Biochemist: How can a small helical binder hold a surface where alanines and leucines lie among charged side chains and exposed loop backbone? That is the problem posed by this site on dihydrodipicolinate synthetase from Micrococcales.

The target sequence is: MLPVLSLPLDEEWQIDSLALRREIDWLLELGCDGVVIGMVSEILRLDLAERERFAELVVSEVGGRGATVIAVSAESTPGATRLATHAARIGATAVMANAPITSLADPASLESHFVAIAEASGALPVVVQDASGYVGRPLSMRLMLRLLDEFGPDKAQFKPEAIPLGPRVSELIETSGGRARVFEGSGGLALVESARRGAVGTMPGSDVAWAIVAMWRALRAGDLVRADEVGAGVAALLSHVSALDRYIAVEKHLLVEQGVFTSARRFGPGMAGLDPITKEETVRLMQRLQRIVGRTDQWKPAADVEGVHR

The starting minibinder is: GPYLRDFEEATREFERAARPLKKAVLNGDDVSPEEQRRLARVFRRALANWMDADFALRHGEGDREEYRR

Structural biologist: It has to reconcile nonpolar packing with polar pairing. Every structure and binding effect here is computed, not measured. Binder residues run from 1 to 69; those numbered above 100 are the target's.

Biochemist: The first round is L21→A, in helix 1, where leucine rests against target A235 and A236. Does it leave binding intact?

Structural biologist: No, it severely impairs predicted binding, and no reliable pose emerges. Alanine is probably too short to reach those small side chains.

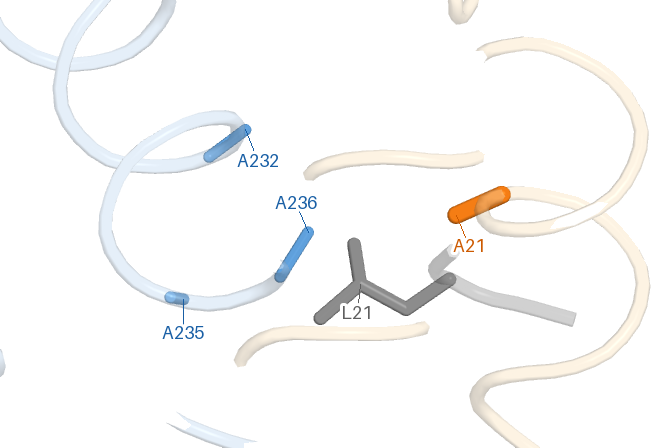
L21→A near target A232, A235 and A236, with the old side chain gray, the new one orange and target residues blue. Each close-up shows one of several predicted models, with close polar atoms joined by dashes; the text follows the consensus of the predictions, so the two can differ.

Biochemist: Y67, in helix 3, contacts target P138, L139, A162 and R168. Does Y67→N reduce binding?

Structural biologist: No, modelled binding holds, and the start remains the incumbent, our best so far. Asparagine only grazes R137, so the ring's packing seems dispensable.

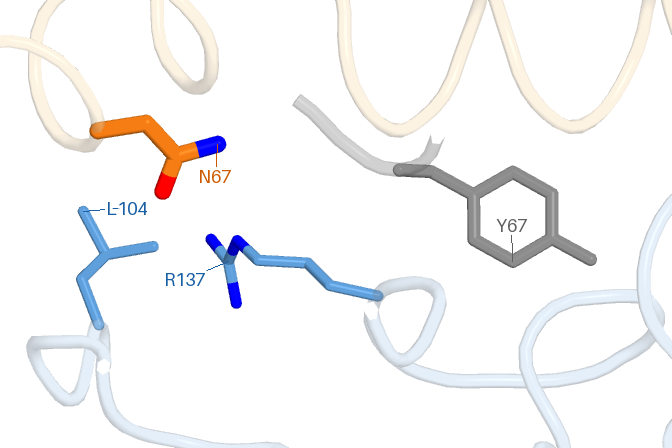
Y67→N with target L104 and R137.

Biochemist: In helix 1, D6 has no stable partner, while K22 lies against A236, H240 and L285 and pairs with E281. Would D6→E/K22→R be a step backward?

Structural biologist: No, a large predicted step forward, giving a new incumbent. E6 stays unengaged; R22 keeps the salt bridge and hydrogen-bonds to S239. Binder R44 also gains hydrogen bonds to target backbone. Arginine's broader set of donors may help, but neither edit is tested alone.

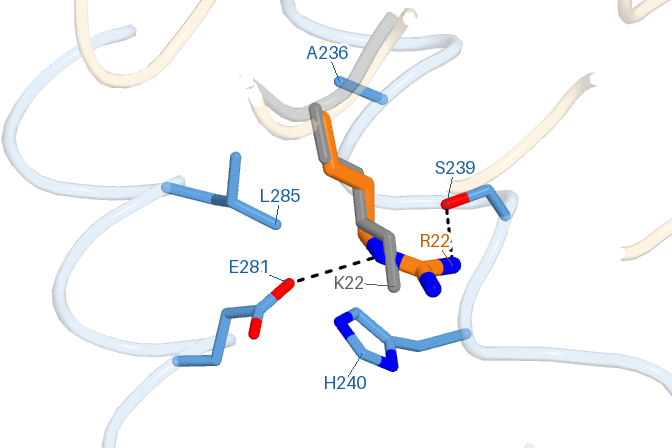
K22→R with target S239, H240, E281 and L285.

Biochemist: R22→E replaces that partner of S239 and E281. Is this variant worse at binding than the incumbent?

Structural biologist: Yes, it is predicted to be far worse, with no dependable pose. A carboxylate beside E281 probably turns attraction into repulsion.

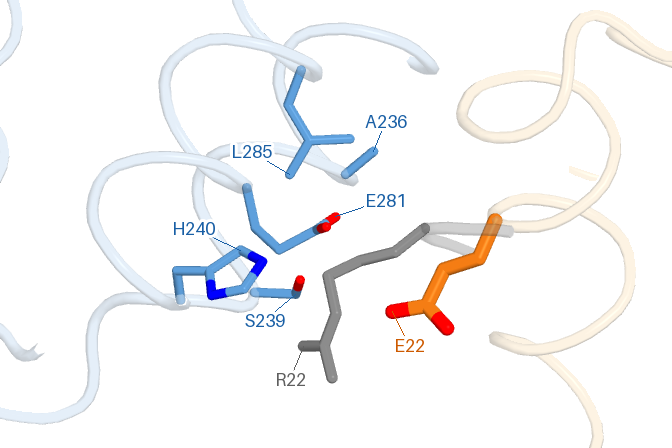
R22→E with target S239, H240 and E281.

Biochemist: Back at the leucine covering A235 and A236, is L21→V harmful or helpful to the complex?

Structural biologist: Very harmful, by prediction, and the binder's placement becomes uncertain. Valine is nonpolar but short, like alanine, suggesting that reach matters.

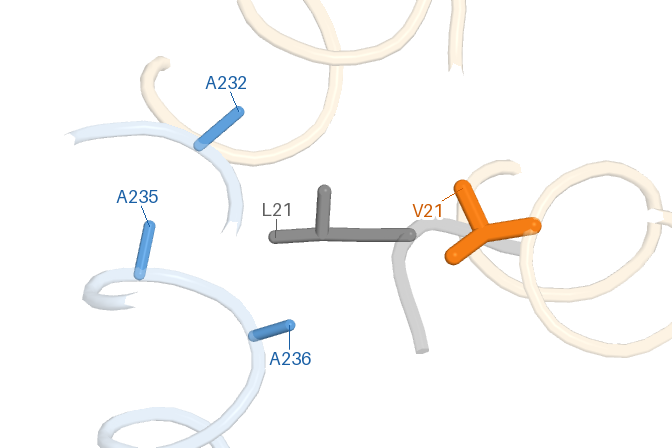
L21→V with target A232, A235 and A236.

Biochemist: R44, in helix 2, leans on L189 and hydrogen-bonds to the backbone of L189 and G231. Does R44→W leave binding intact?

Structural biologist: No, computed binding falls sharply. Tryptophan contacts L165, S186, L189 and A190 and hydrogen-bonds to E193, but these apparently cannot replace arginine's bonds to the backbone.

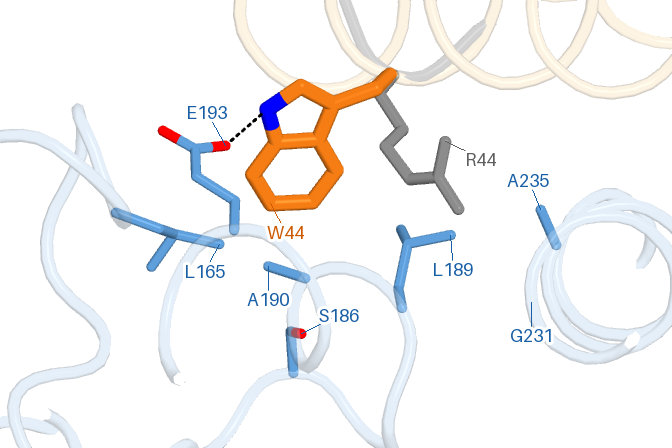
R44→W with target L165, L189, E193 and G231.

Biochemist: A18, in helix 1, just brushes S239. Does A18→Q reduce binding?

Structural biologist: Yes, the predicted loss is large, and no convincing pose remains. There may be too little room for glutamine.

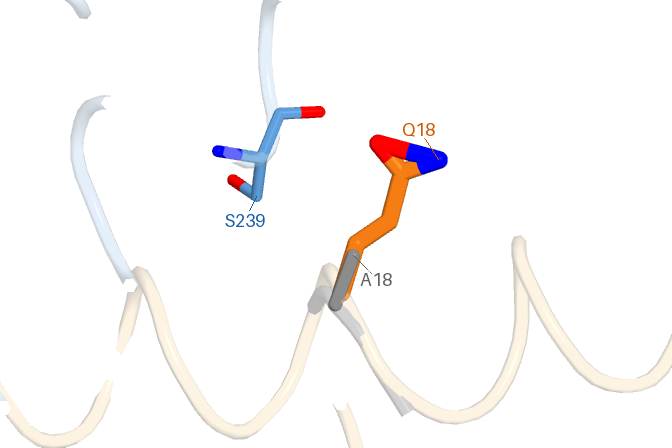
A18→Q with target S239.

Biochemist: In helix 2, Q36 skims A232, and M51 sits against G133 and I163. Would Q36→E/M51→R be a step backward?

Structural biologist: Yes, modelled binding worsens. E36 grazes A232 and R288, and R51 retains only I163. Elsewhere, binder D29 loses its salt bridge to R288, and R44 its bond to G231. Either new charge could be responsible.

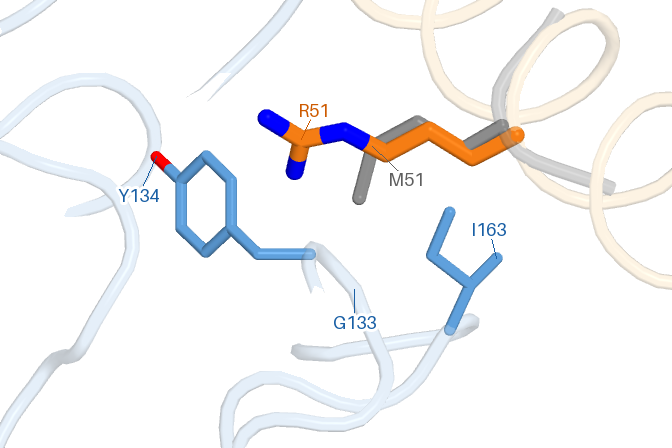
M51→R with target G133, Y134 and I163.

Biochemist: F43, also in helix 2, presses on S239. Is the F43→I variant a worse binder than the incumbent?

Structural biologist: Yes, much worse in the prediction, with no trustworthy pose. Branched isoleucine probably cannot fill the space of the flat ring.

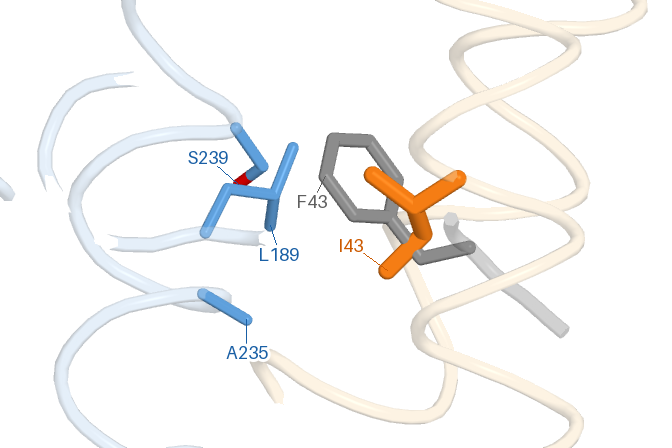
F43→I with target L189, A235 and S239.

Biochemist: F14 meets S239 from helix 1. Is F14→R harmful or helpful?

Structural biologist: Helpful to predicted binding, so it joins the incumbent. Arginine lies against S242 and hydrogen-bonds to the V241 backbone, while binder D29 gains a salt bridge with R291. A long donor seems to suit the target's exposed loop.

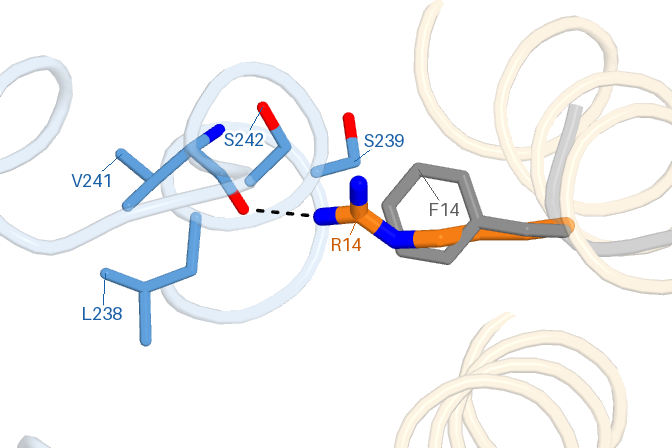
F14→R with target S239, V241 and S242.

Biochemist: R14→S/W50→L replaces that arginine and a helix 2 tryptophan, both touching S242. Does binding stay intact?

Structural biologist: No, it is expected to weaken. Neither new residue keeps a steady contact, and binder L47 leaves L189. Both may be too short, though their effects cannot be separated.

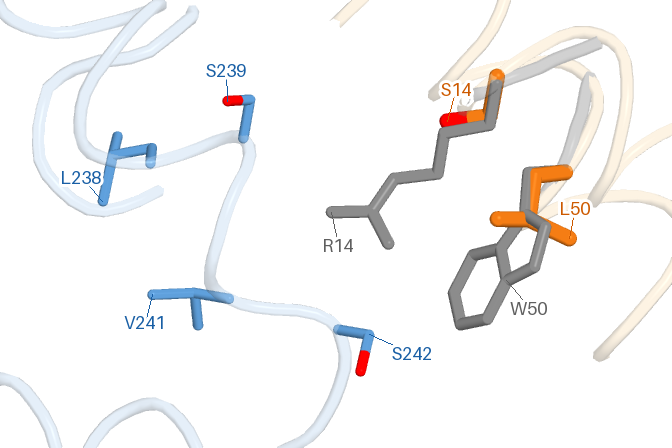
R14→S/W50→L with target S239, V241 and S242.

Biochemist: R14 bonds to target backbone at V241, and R44 at L189 and G231. Does R14→I/R44→H reduce binding?

Structural biologist: Yes, modelled binding drops steeply. I14 has no lasting contact, and H44 merely rests on L189. Losing the backbone bonds is a plausible cause, with each edit's share unknown.

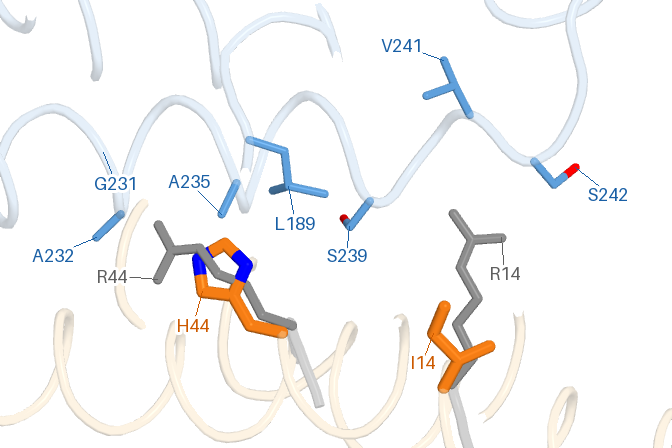
R14→I/R44→H with target L189, G231, V241 and S242.

Biochemist: R22 touches A236, H240 and L285 besides bonding to S239 and E281. Would R22→Y be a step backward?

Structural biologist: Yes, predicted binding worsens greatly, leaving no clear pose. Like glutamate, tyrosine lacks the positive charge that E281 appears to favor.

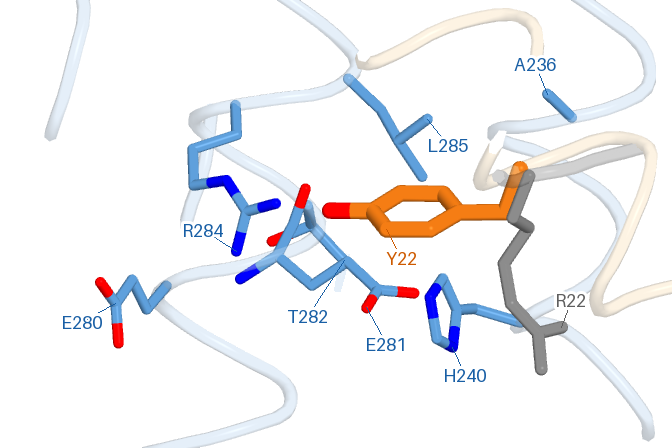
R22→Y with target A236, H240, E281 and L285.

Biochemist: In helix 3, D63 forms a salt bridge with R137, while E66 has no regular partner. Does D63→A/E66→A bind worse than the incumbent?

Structural biologist: No, it is computed to be equivalent, and the incumbent stays. Neither alanine engages the target. Perhaps water competes enough to make that bridge worth little.

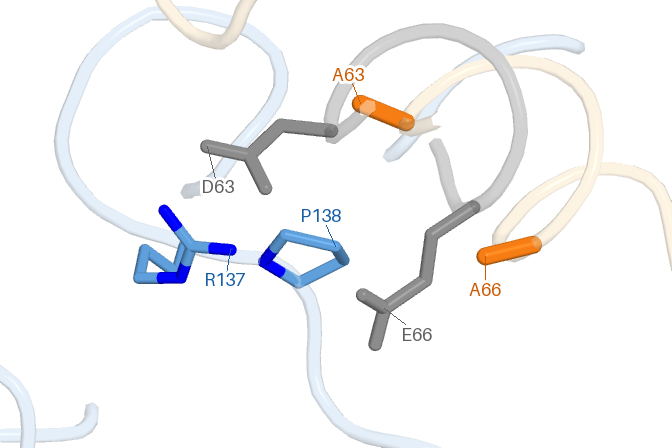
D63→A/E66→A with target R137 and P138.

Biochemist: D29, in the loop after helix 1, pairs with R288 and R291, and D63 again with R137. Is D29→Y/D63→Q harmful or helpful?

Structural biologist: Harmful to the modelled complex. Y29 only skims R288, while Q63 hydrogen-bonds to R137. The previous round makes D29's lost bridges the likelier cause, though that edit is not isolated.

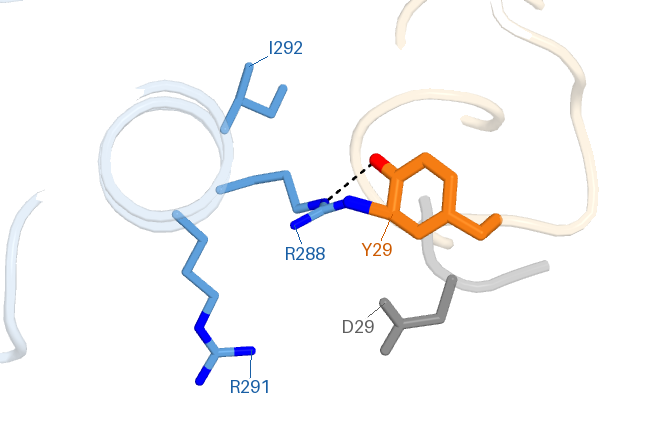
D29→Y with target R288, R291 and I292.

Biochemist: R37, in helix 2, lies against D228 and E229, forming a salt bridge with the latter. Does R37→V leave binding intact?

Structural biologist: Yes, and it improves predicted binding, so the edit is kept. Valine touches both acids without the bridge. The contacts do not explain the gain.

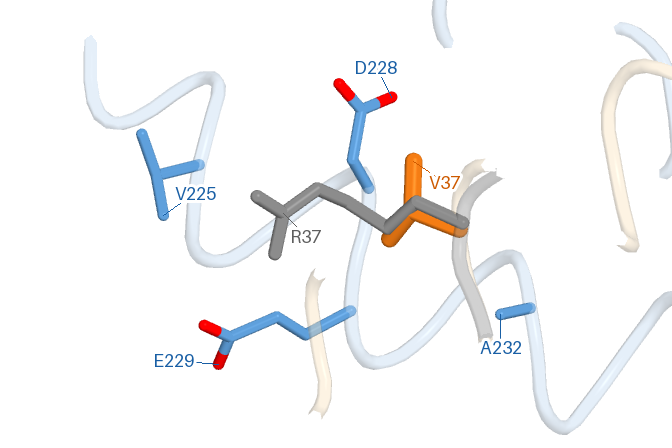
R37→V with target V225, D228, E229 and A232.

Biochemist: Which design is best overall?

Structural biologist: The one carrying D6→E/F14→R/K22→R/R37→V, which has a confidently modelled interface and is predicted to bind far better than the start.

Its sequence is: GPYLREFEEATRERERAARPLRKAVLNGDDVSPEEQVRLARVFRRALANWMDADFALRHGEGDREEYRR

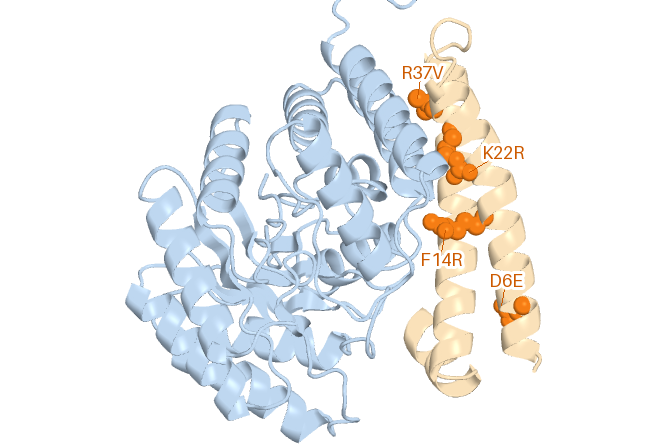
The whole complex, with the target pale blue, the binder pale orange and the side chains of D6→E/F14→R/K22→R/R37→V as orange spheres.

Biochemist: So what does this target want from a binder?

Structural biologist: The predictions favor close packing along the target helix bearing A235, A236 and S239: leucine at binder position 21, phenylalanine at 43 and little bulk at 18. Around that, they favor arginine at 22 to pair with E281, and at 14 and 44 to bond to exposed backbone. Valine is preferred to arginine at 37. D29, W50 and M51 seem worth keeping, though only paired edits support them, while the helix 3 contacts of D63 and Y67 look optional. The predictions argue against shortening 21, putting glutamine at 18 or isoleucine at 43, removing the positive charge at 22, or trading the backbone bonds at 44 for an aromatic ring.